# Nanobody variants against a DUF3597 domain-containing protein

The starting design is a 116-residue nanobody that sits against a largely helical surface of a DUF3597 domain-containing protein from Pseudomonadota, using all three CDR loops and some framework.

Target sequence: MDVVGKLEDLAARHPEKLNWKTSIVDLLKLLDLDSSPQARKELAGELGCPPEKMGDSAQMNTWLHKAVLQKLAENGGNVPPELLH

Starting design: EVQLVESGGGLVQPGRSLTLSCAASGFRIILAPMGWYRQAPGKQRELVAAISFGGIEYADSVKGRFTISRDNAKNSIYLQMNSLRPEDTALYYCAARDKDTGYTYWGQGTQVTVSS

Structure prediction before any mutation:
Amino acid sequence: MDVVGKLEDLAARHPEKLNWKTSIVDLLKLLDLDSSPQARKELAGELGCPPEKMGDSAQMNTWLHKAVLQKLAENGGNVPPELLH
Amino acid sequence: EVQLVESGGGLVQPGRSLTLSCAASGFRIILAPMGWYRQAPGKQRELVAAISFGGIEYADSVKGRFTISRDNAKNSIYLQMNSLRPEDTALYYCAARDKDTGYTYWGQGTQVTVSS
Repeated sequence: MDVVGKLEDLAARHPEKLNWKTSIVDLLKLLDLDSSPQARKELAGELGCPPEKMGDSAQMNTWLHKAVLQKLAENGGNVPPELLH
Repeated sequence: EVQLVESGGGLVQPGRSLTLSCAASGFRIILAPMGWYRQAPGKQRELVAAISFGGIEYADSVKGRFTISRDNAKNSIYLQMNSLRPEDTALYYCAARDKDTGYTYWGQGTQVTVSS
């Protein structure tokens, strides 16, 4: 499964034009997740954002955008075989 | 702390429907593979339906009758069970996989009993 292709399909069906490739806010909206500043901070912490980036929203947002895309790529394939065990 | 809480089980007659819910906390469900498993007394736990960002899979025995879905805003997955049969009787579990550690989180389960 191609993560970019899946995200493009979601974006095509979304009522707003979302710049998910460049904006973490738009990426989170596309995924139907809370995109507020507090929600982004909480998610960044959950995903392991380095403490030195948590204090600067621009650095945190850049890191978070990459981290979310990486997580989607890890889960973007078929049903993982490990769920069968 | 990761928690999965199932609900919606009960006693129903054959041919009827139920919807199971699994509310997740401690992680975002879109970011992890999740699924429904079931275990009947004396049997091994078996996959019923699974959902990831990339797609959905069903066990052959439930295809066409059960539908898994995801609501990211409520951080929940669901299992719509139609045309229930006595052999669907089982304890139904919600599961989530942490691919970084290989660990699987399980809920406590919700009982589904299909009987006259």

Numbering runs sequentially along each chain and follows no antibody scheme. In CDR1, binder L31 rests against target L47, K71 and L72. In CDR2, F53 lies among target V3, K6, L7, L10, L72 and G76, while CDR3 meets the target's polar K71, E74 and N75. All structures and outcomes here are computed, not measured, with designs judged at their predicted interface. Each candidate changes the incumbent, the best binder so far, and is compared with it.

1. E57→V changes a CDR2 residue that only grazes target V79. The candidate comes out level in the prediction and is not kept. Valine settles against target V79, but binder L31 loses its backbone hydrogen bond to target N75, so gain and loss may cancel.

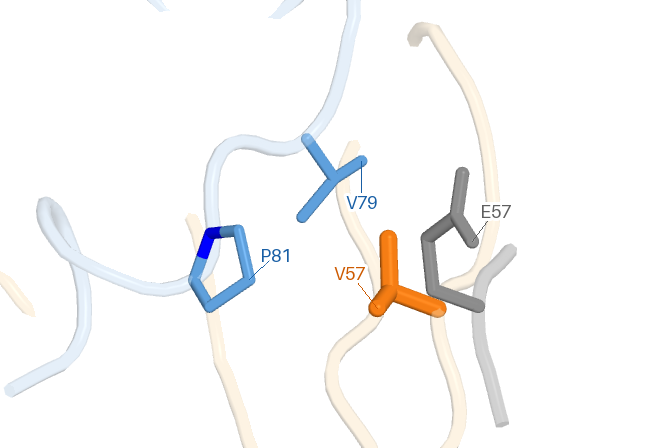
E57→V beside target V79 and P81, with the old side chain gray, the new one orange and target residues blue. These views use one predicted model apiece and draw its polar contacts as dashes; some don't hold up in repeat predictions, and the text doesn't count them.

2. K99→T replaces a CDR3 lysine that hydrogen-bonds to the backbone of target E74 and leans on N75. Predicted binding is about the same, and the incumbent stays. Threonine hydrogen-bonds to target K71 and E74, apparently an even exchange of polar contacts.

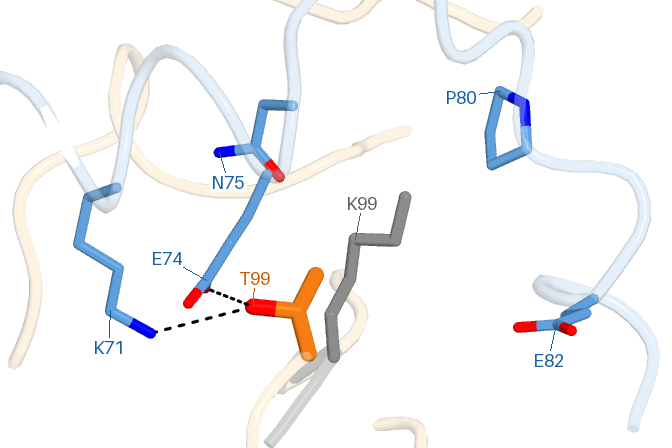
K99→T with target K71, E74 and N75.

3. P33→I alters a CDR1 proline lying against target N75. This is a far better predicted binder and becomes the incumbent. Isoleucine keeps that contact and reaches target P80. Binder D98 and the K99 backbone gain hydrogen bonds to target N75, although binder Y37 loses its packing against target L83 and L84. The larger hydrophobic side chain probably fills space better and may help CDR3 settle around N75.

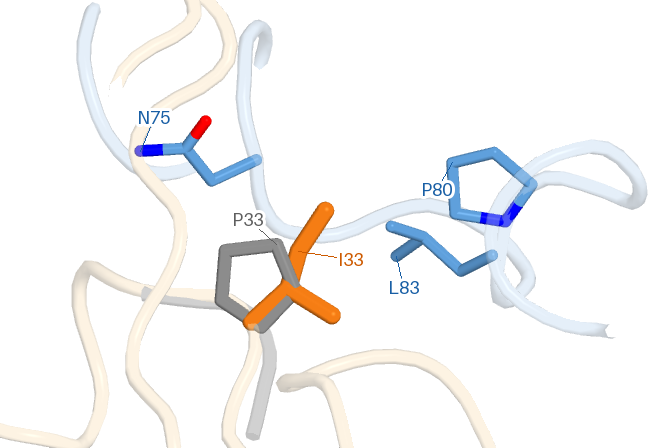
P33→I with target N75, P80 and L83.

4. Y103→R changes a CDR3 residue with no lasting target contact. Affinity is expected to stay much the same, and the change is dropped. Arginine also makes no steady contact. Binder D98 and D100 no longer sit close to the like-charged target E74, but any relief may be offset by D100's lost packing there.

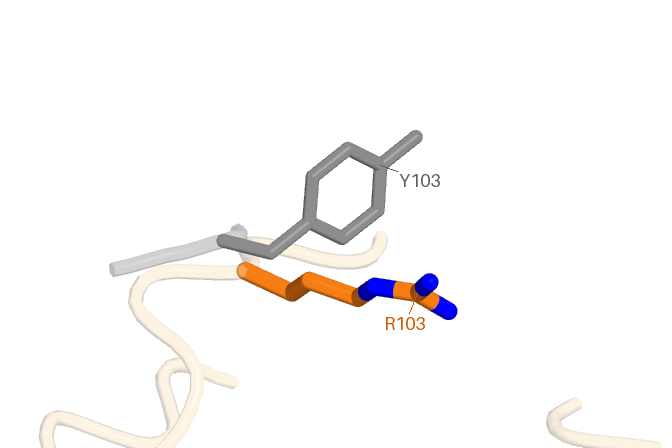
Y103→R, with no target residue near enough to draw.

5. G26→L + S52→F pairs a CDR1 glycine that skims target E46 with a CDR2 serine that touches target G76 and hydrogen-bonds to the G77 backbone. The candidate comes out far behind in the prediction. Leucine adds little. Phenylalanine covers target G76, G77 and V79 without the hydrogen bond, while binder A50 loses target V79 and binder F53 loses G76. The ring may crowd this target loop, though neither change is tested alone.

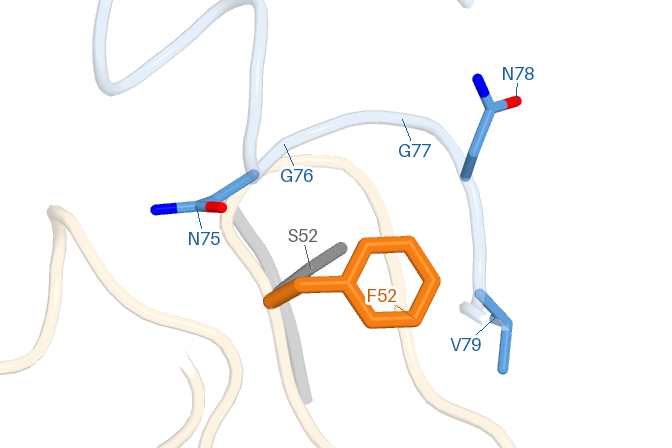
S52→F with target G76, G77 and V79.

6. I30→V shortens a CDR1 side chain resting on target L33. The change is expected to enhance affinity and is carried forward. Valine holds the same contact, and binder R28 now reaches target L33 too, suggesting that the smaller residue lets the loop fit more closely.

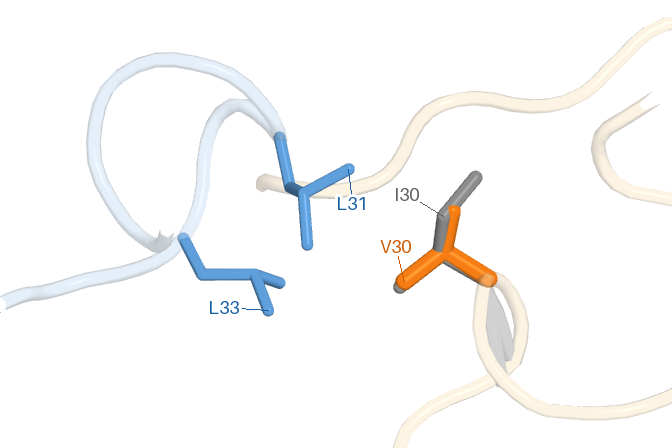
I30→V with target L31 and L33.

7. L31→E replaces the binder leucine that nestles against target L47, K71 and L72 and bonds through its backbone to N75. The result is a far poorer predicted binder. It cannot be placed reliably on the target, so its contacts are unknown. Putting a charge into a mostly hydrophobic site is the likely cost.

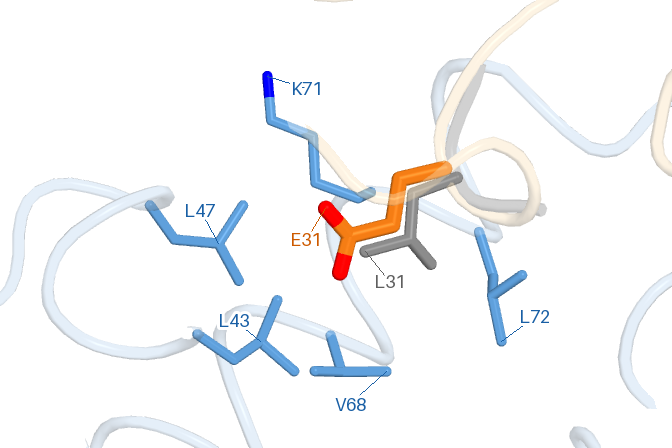
L31→E laid onto the incumbent's pose, with target L47, K71 and L72.

8. V30→W + E57→V changes the valine on target L33 and the glutamate that now touches target V79 and L84. In the prediction, the pair falls far behind. V57 keeps those contacts, and tryptophan spreads over target L31, L33, V68 and L72. Binder L31, however, loses target L47 and its hydrogen bond to N75, and binder R28 leaves target L33. Since E57→V was neutral earlier, the tryptophan is probably responsible, gaining contacts by displacing its neighbours.

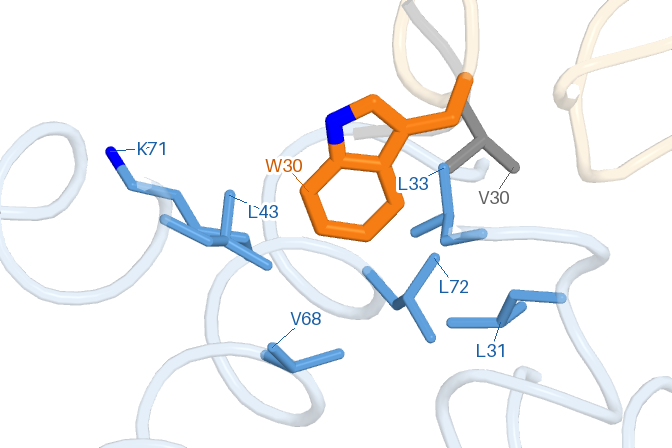
V30→W with target L31, L33, V68 and L72.

9. D100→T removes a CDR3 negative charge that lies against the acidic target E74. The prediction is essentially a tie, so D100 stays. Threonine still touches target E74 and hydrogen-bonds to K71, which suggests that the charge pairing was a minor burden.

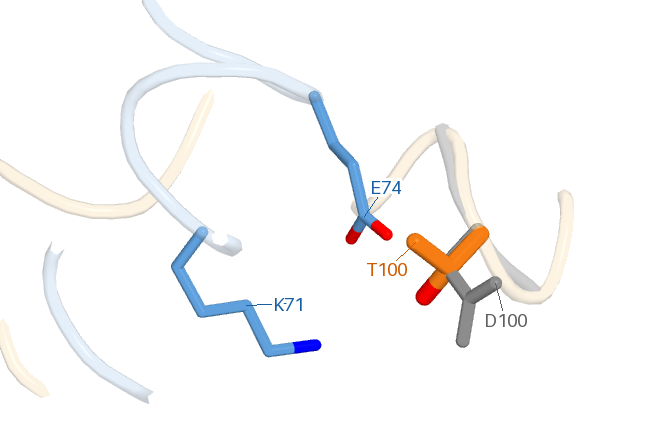
D100→T with target K71 and E74.

10. G54→Y + D98→Y replaces a CDR2 glycine, bonded backbone to backbone with target G76, and a CDR3 aspartate near target E74 that forms a salt bridge with K71 and a hydrogen bond with N75. Together they are expected to reduce affinity greatly. Y54 reaches target M1, V3, K6, N75 and G76 and bonds to the L72 backbone, while Y98 merely rests on target K71. The original polar links disappear, and binder F53 loses target V3. The added bulk seems a poor substitute, though the two effects cannot be separated.

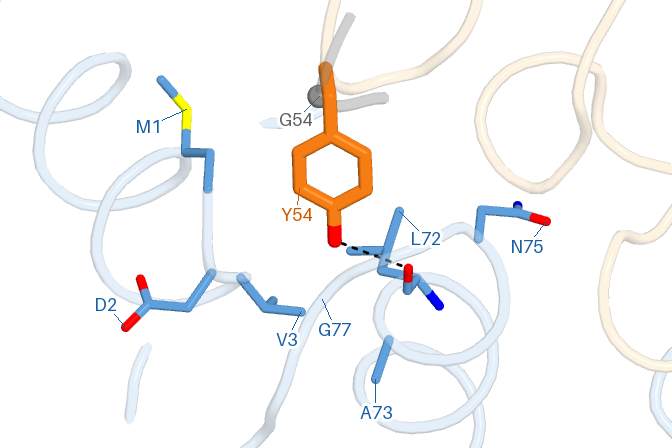
G54→Y with target M1, V3, L72 and N75.

11. K99→L changes a lysine that now touches target P80 and bonds through its backbone to target N75. The candidate is an equivalent predicted binder and is set aside. Leucine preserves both contacts, so neither appears to need the positive charge.

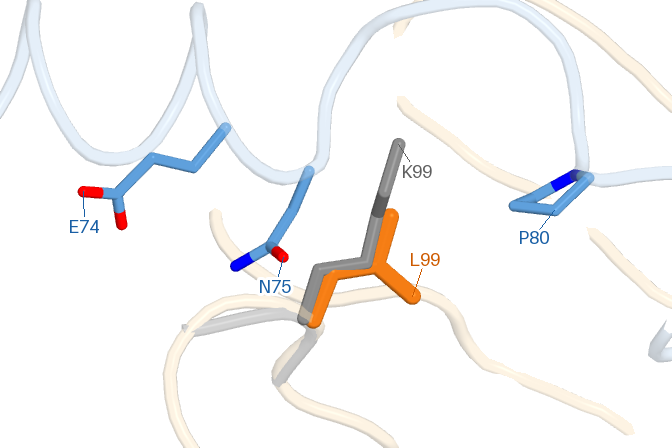
K99→L with target E74, N75 and P80.

12. F53→R + D98→E alters the ring lodged among target V3, K6, L7, L10, L31, L72 and G76, along with the aspartate linked to target K71 and N75. This candidate lands far behind in the prediction, and no dependable binding arrangement emerges. Placing arginine in a hydrophobic patch is the likelier cause, but the longer acid at 98 may contribute.

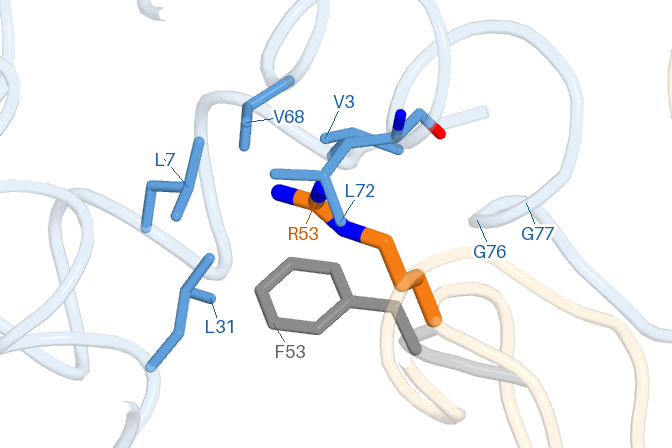
F53→R laid onto the incumbent's pose, with target V3, L7, L31 and L72.

13. I29→V + A32→L changes two CDR1 residues, the first without a stable target contact and the second just brushing target N75. The pair comes out ahead in the prediction, and both changes join the incumbent. Neither new residue touches the target more than before, although binder K99 gains packing against target N75. The contacts do not really explain the gain, which might reflect loop shape and could come from either change.

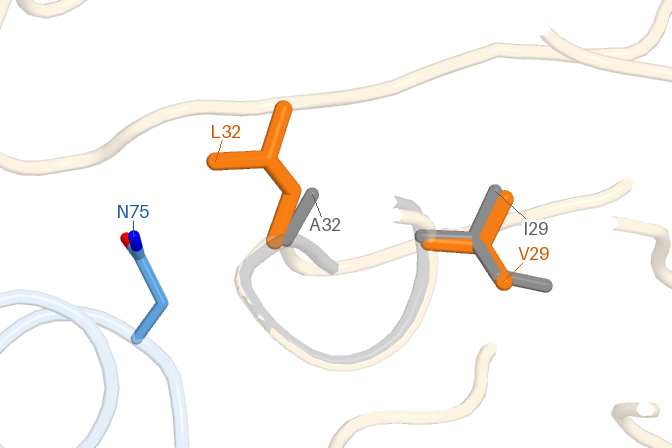
I29→V + A32→L with target N75.

14. F27→Y + D98→N adds a hydroxyl to a CDR1 ring that grazes target E46 and neutralizes the aspartate paired with target K71 and N75. The candidate is a poorer predicted binder. Tyrosine meets target L47 and asparagine keeps the N75 hydrogen bond, but the salt bridge to K71 is gone, as is one between binder R28 and target E46. Lost charge pairing is a plausible cause, with neither change isolated.

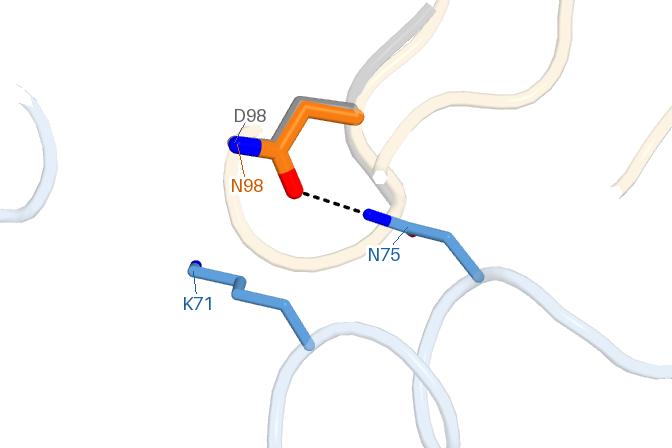
D98→N with target K71 and N75.

15. S52→T adds a methyl group to the serine beside target G76. Expected affinity hardly moves, and serine is retained. Threonine touches target G76 and V79 and hydrogen-bonds to the G77 backbone. A small hydroxyl side chain of either kind seems to fit this loop.

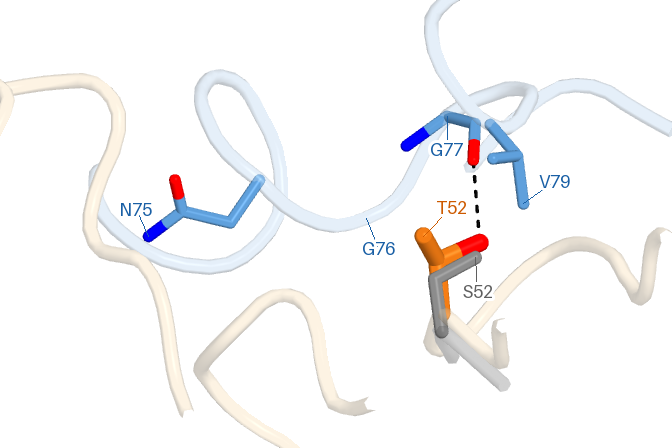
S52→T with target G76, G77 and V79.

16. L32→F + R97→K changes a CDR1 and a CDR3 residue, each in marginal contact with target N75. The candidate draws level in the prediction, leaving the incumbent in place. Both new residues remain peripheral, with lysine also skimming target L83, which probably explains the tolerance.

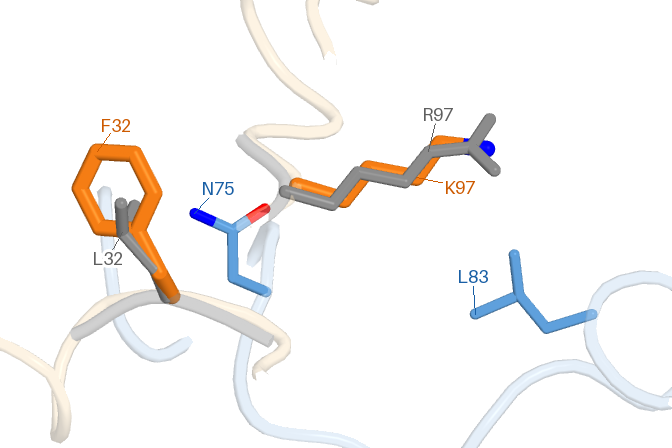
L32→F + R97→K with target N75 and L83.

17. L31→N puts a small amide in place of the binder leucine on target L47, K71 and L72. It is expected to reduce affinity sharply, and the model finds no trustworthy placement. Asparagine is neutral, so charge alone cannot explain this position's sensitivity. Lost hydrophobic packing would account for both this result and the glutamate one.

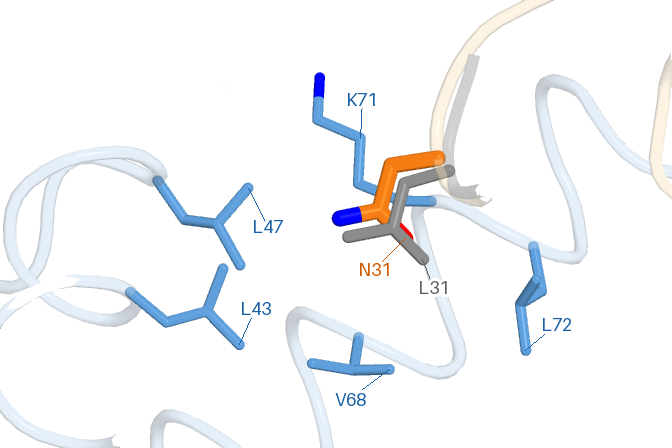
L31→N laid onto the incumbent's pose, with target L47, K71 and L72.

18. L32→Y enlarges the leucine at the fringe of target N75. Predicted binding is comparable, and leucine stays. Tyrosine lies against target K71 and binder I33 gains target P80 and L83, but binder D100 loses a salt bridge with K71, perhaps cancelling the benefit.

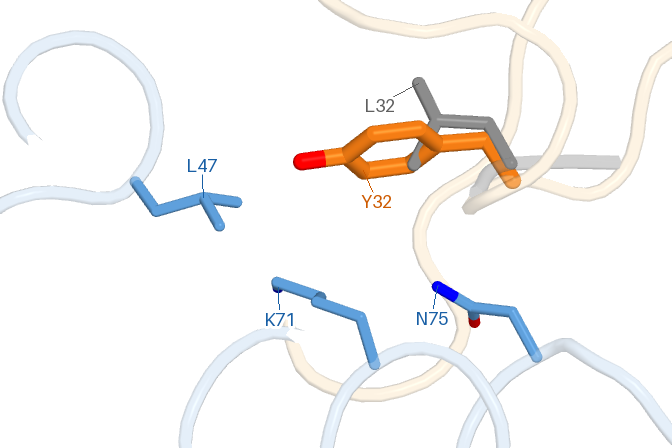
L32→Y with target L47, K71 and N75.

19. L31→Q substitutes a longer amide for the binder leucine held by target L47, K71 and L72. The candidate is a much poorer predicted binder, and its position on the target is uncertain. Extra reach apparently does not make up for a polar tip.

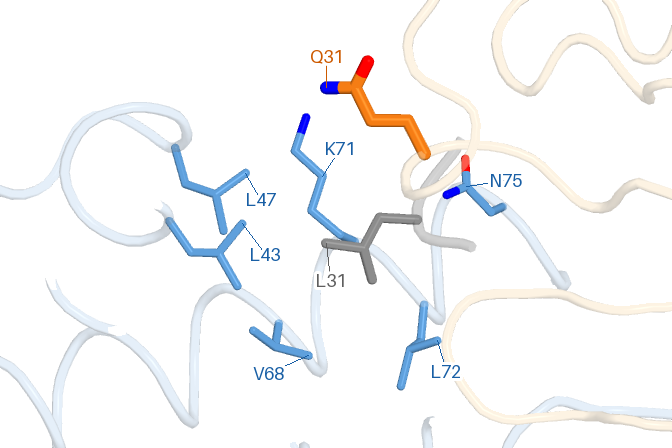
L31→Q laid onto the incumbent's pose, with target L47, K71, L72 and N75.

The best design overall is candidate 13, which carries I29→V + I30→V + A32→L + P33→I. It is a far better predicted binder than the starting design, and its interface is modelled with confidence.

Final design: EVQLVESGGGLVQPGRSLTLSCAASGFRVVLLIMGWYRQAPGKQRELVAAISFGGIEYADSVKGRFTISRDNAKNSIYLQMNSLRPEDTALYYCAARDKDTGYTYWGQGTQVTVSS

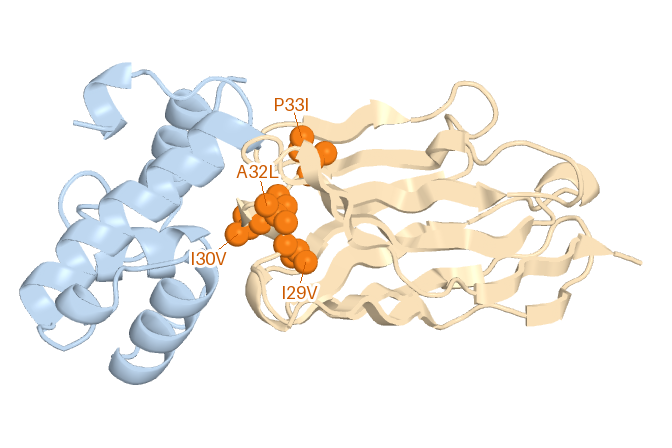
The final complex, with the target pale blue, the binder pale orange and side chains that differ from the start as orange spheres.

Against this target, the predictions favor two hydrophobic anchors: binder L31 on target L47, K71 and L72, and binder F53 in the patch around target V3, L7, L10 and L72. The evidence is firmer for L31, since F53 is changed only in a pair. Nearby, they prefer isoleucine at binder position 33 beside target N75, a compact valine at 30, and V29 with L32 as a combination. Paired changes also suggest keeping a small residue at 52 and glycine at 54 against the target's G76 loop, and aspartate at 98 for target K71 and N75. Binder positions 57, 97, 99, 100 and 103 tolerate the substitutions tried, and 32 accepts aromatic rings. The predictions disfavor polar or charged anchors and, less certainly, bulky rings at 30, 52 or 54, where new contacts come with losses at a neighbouring anchor.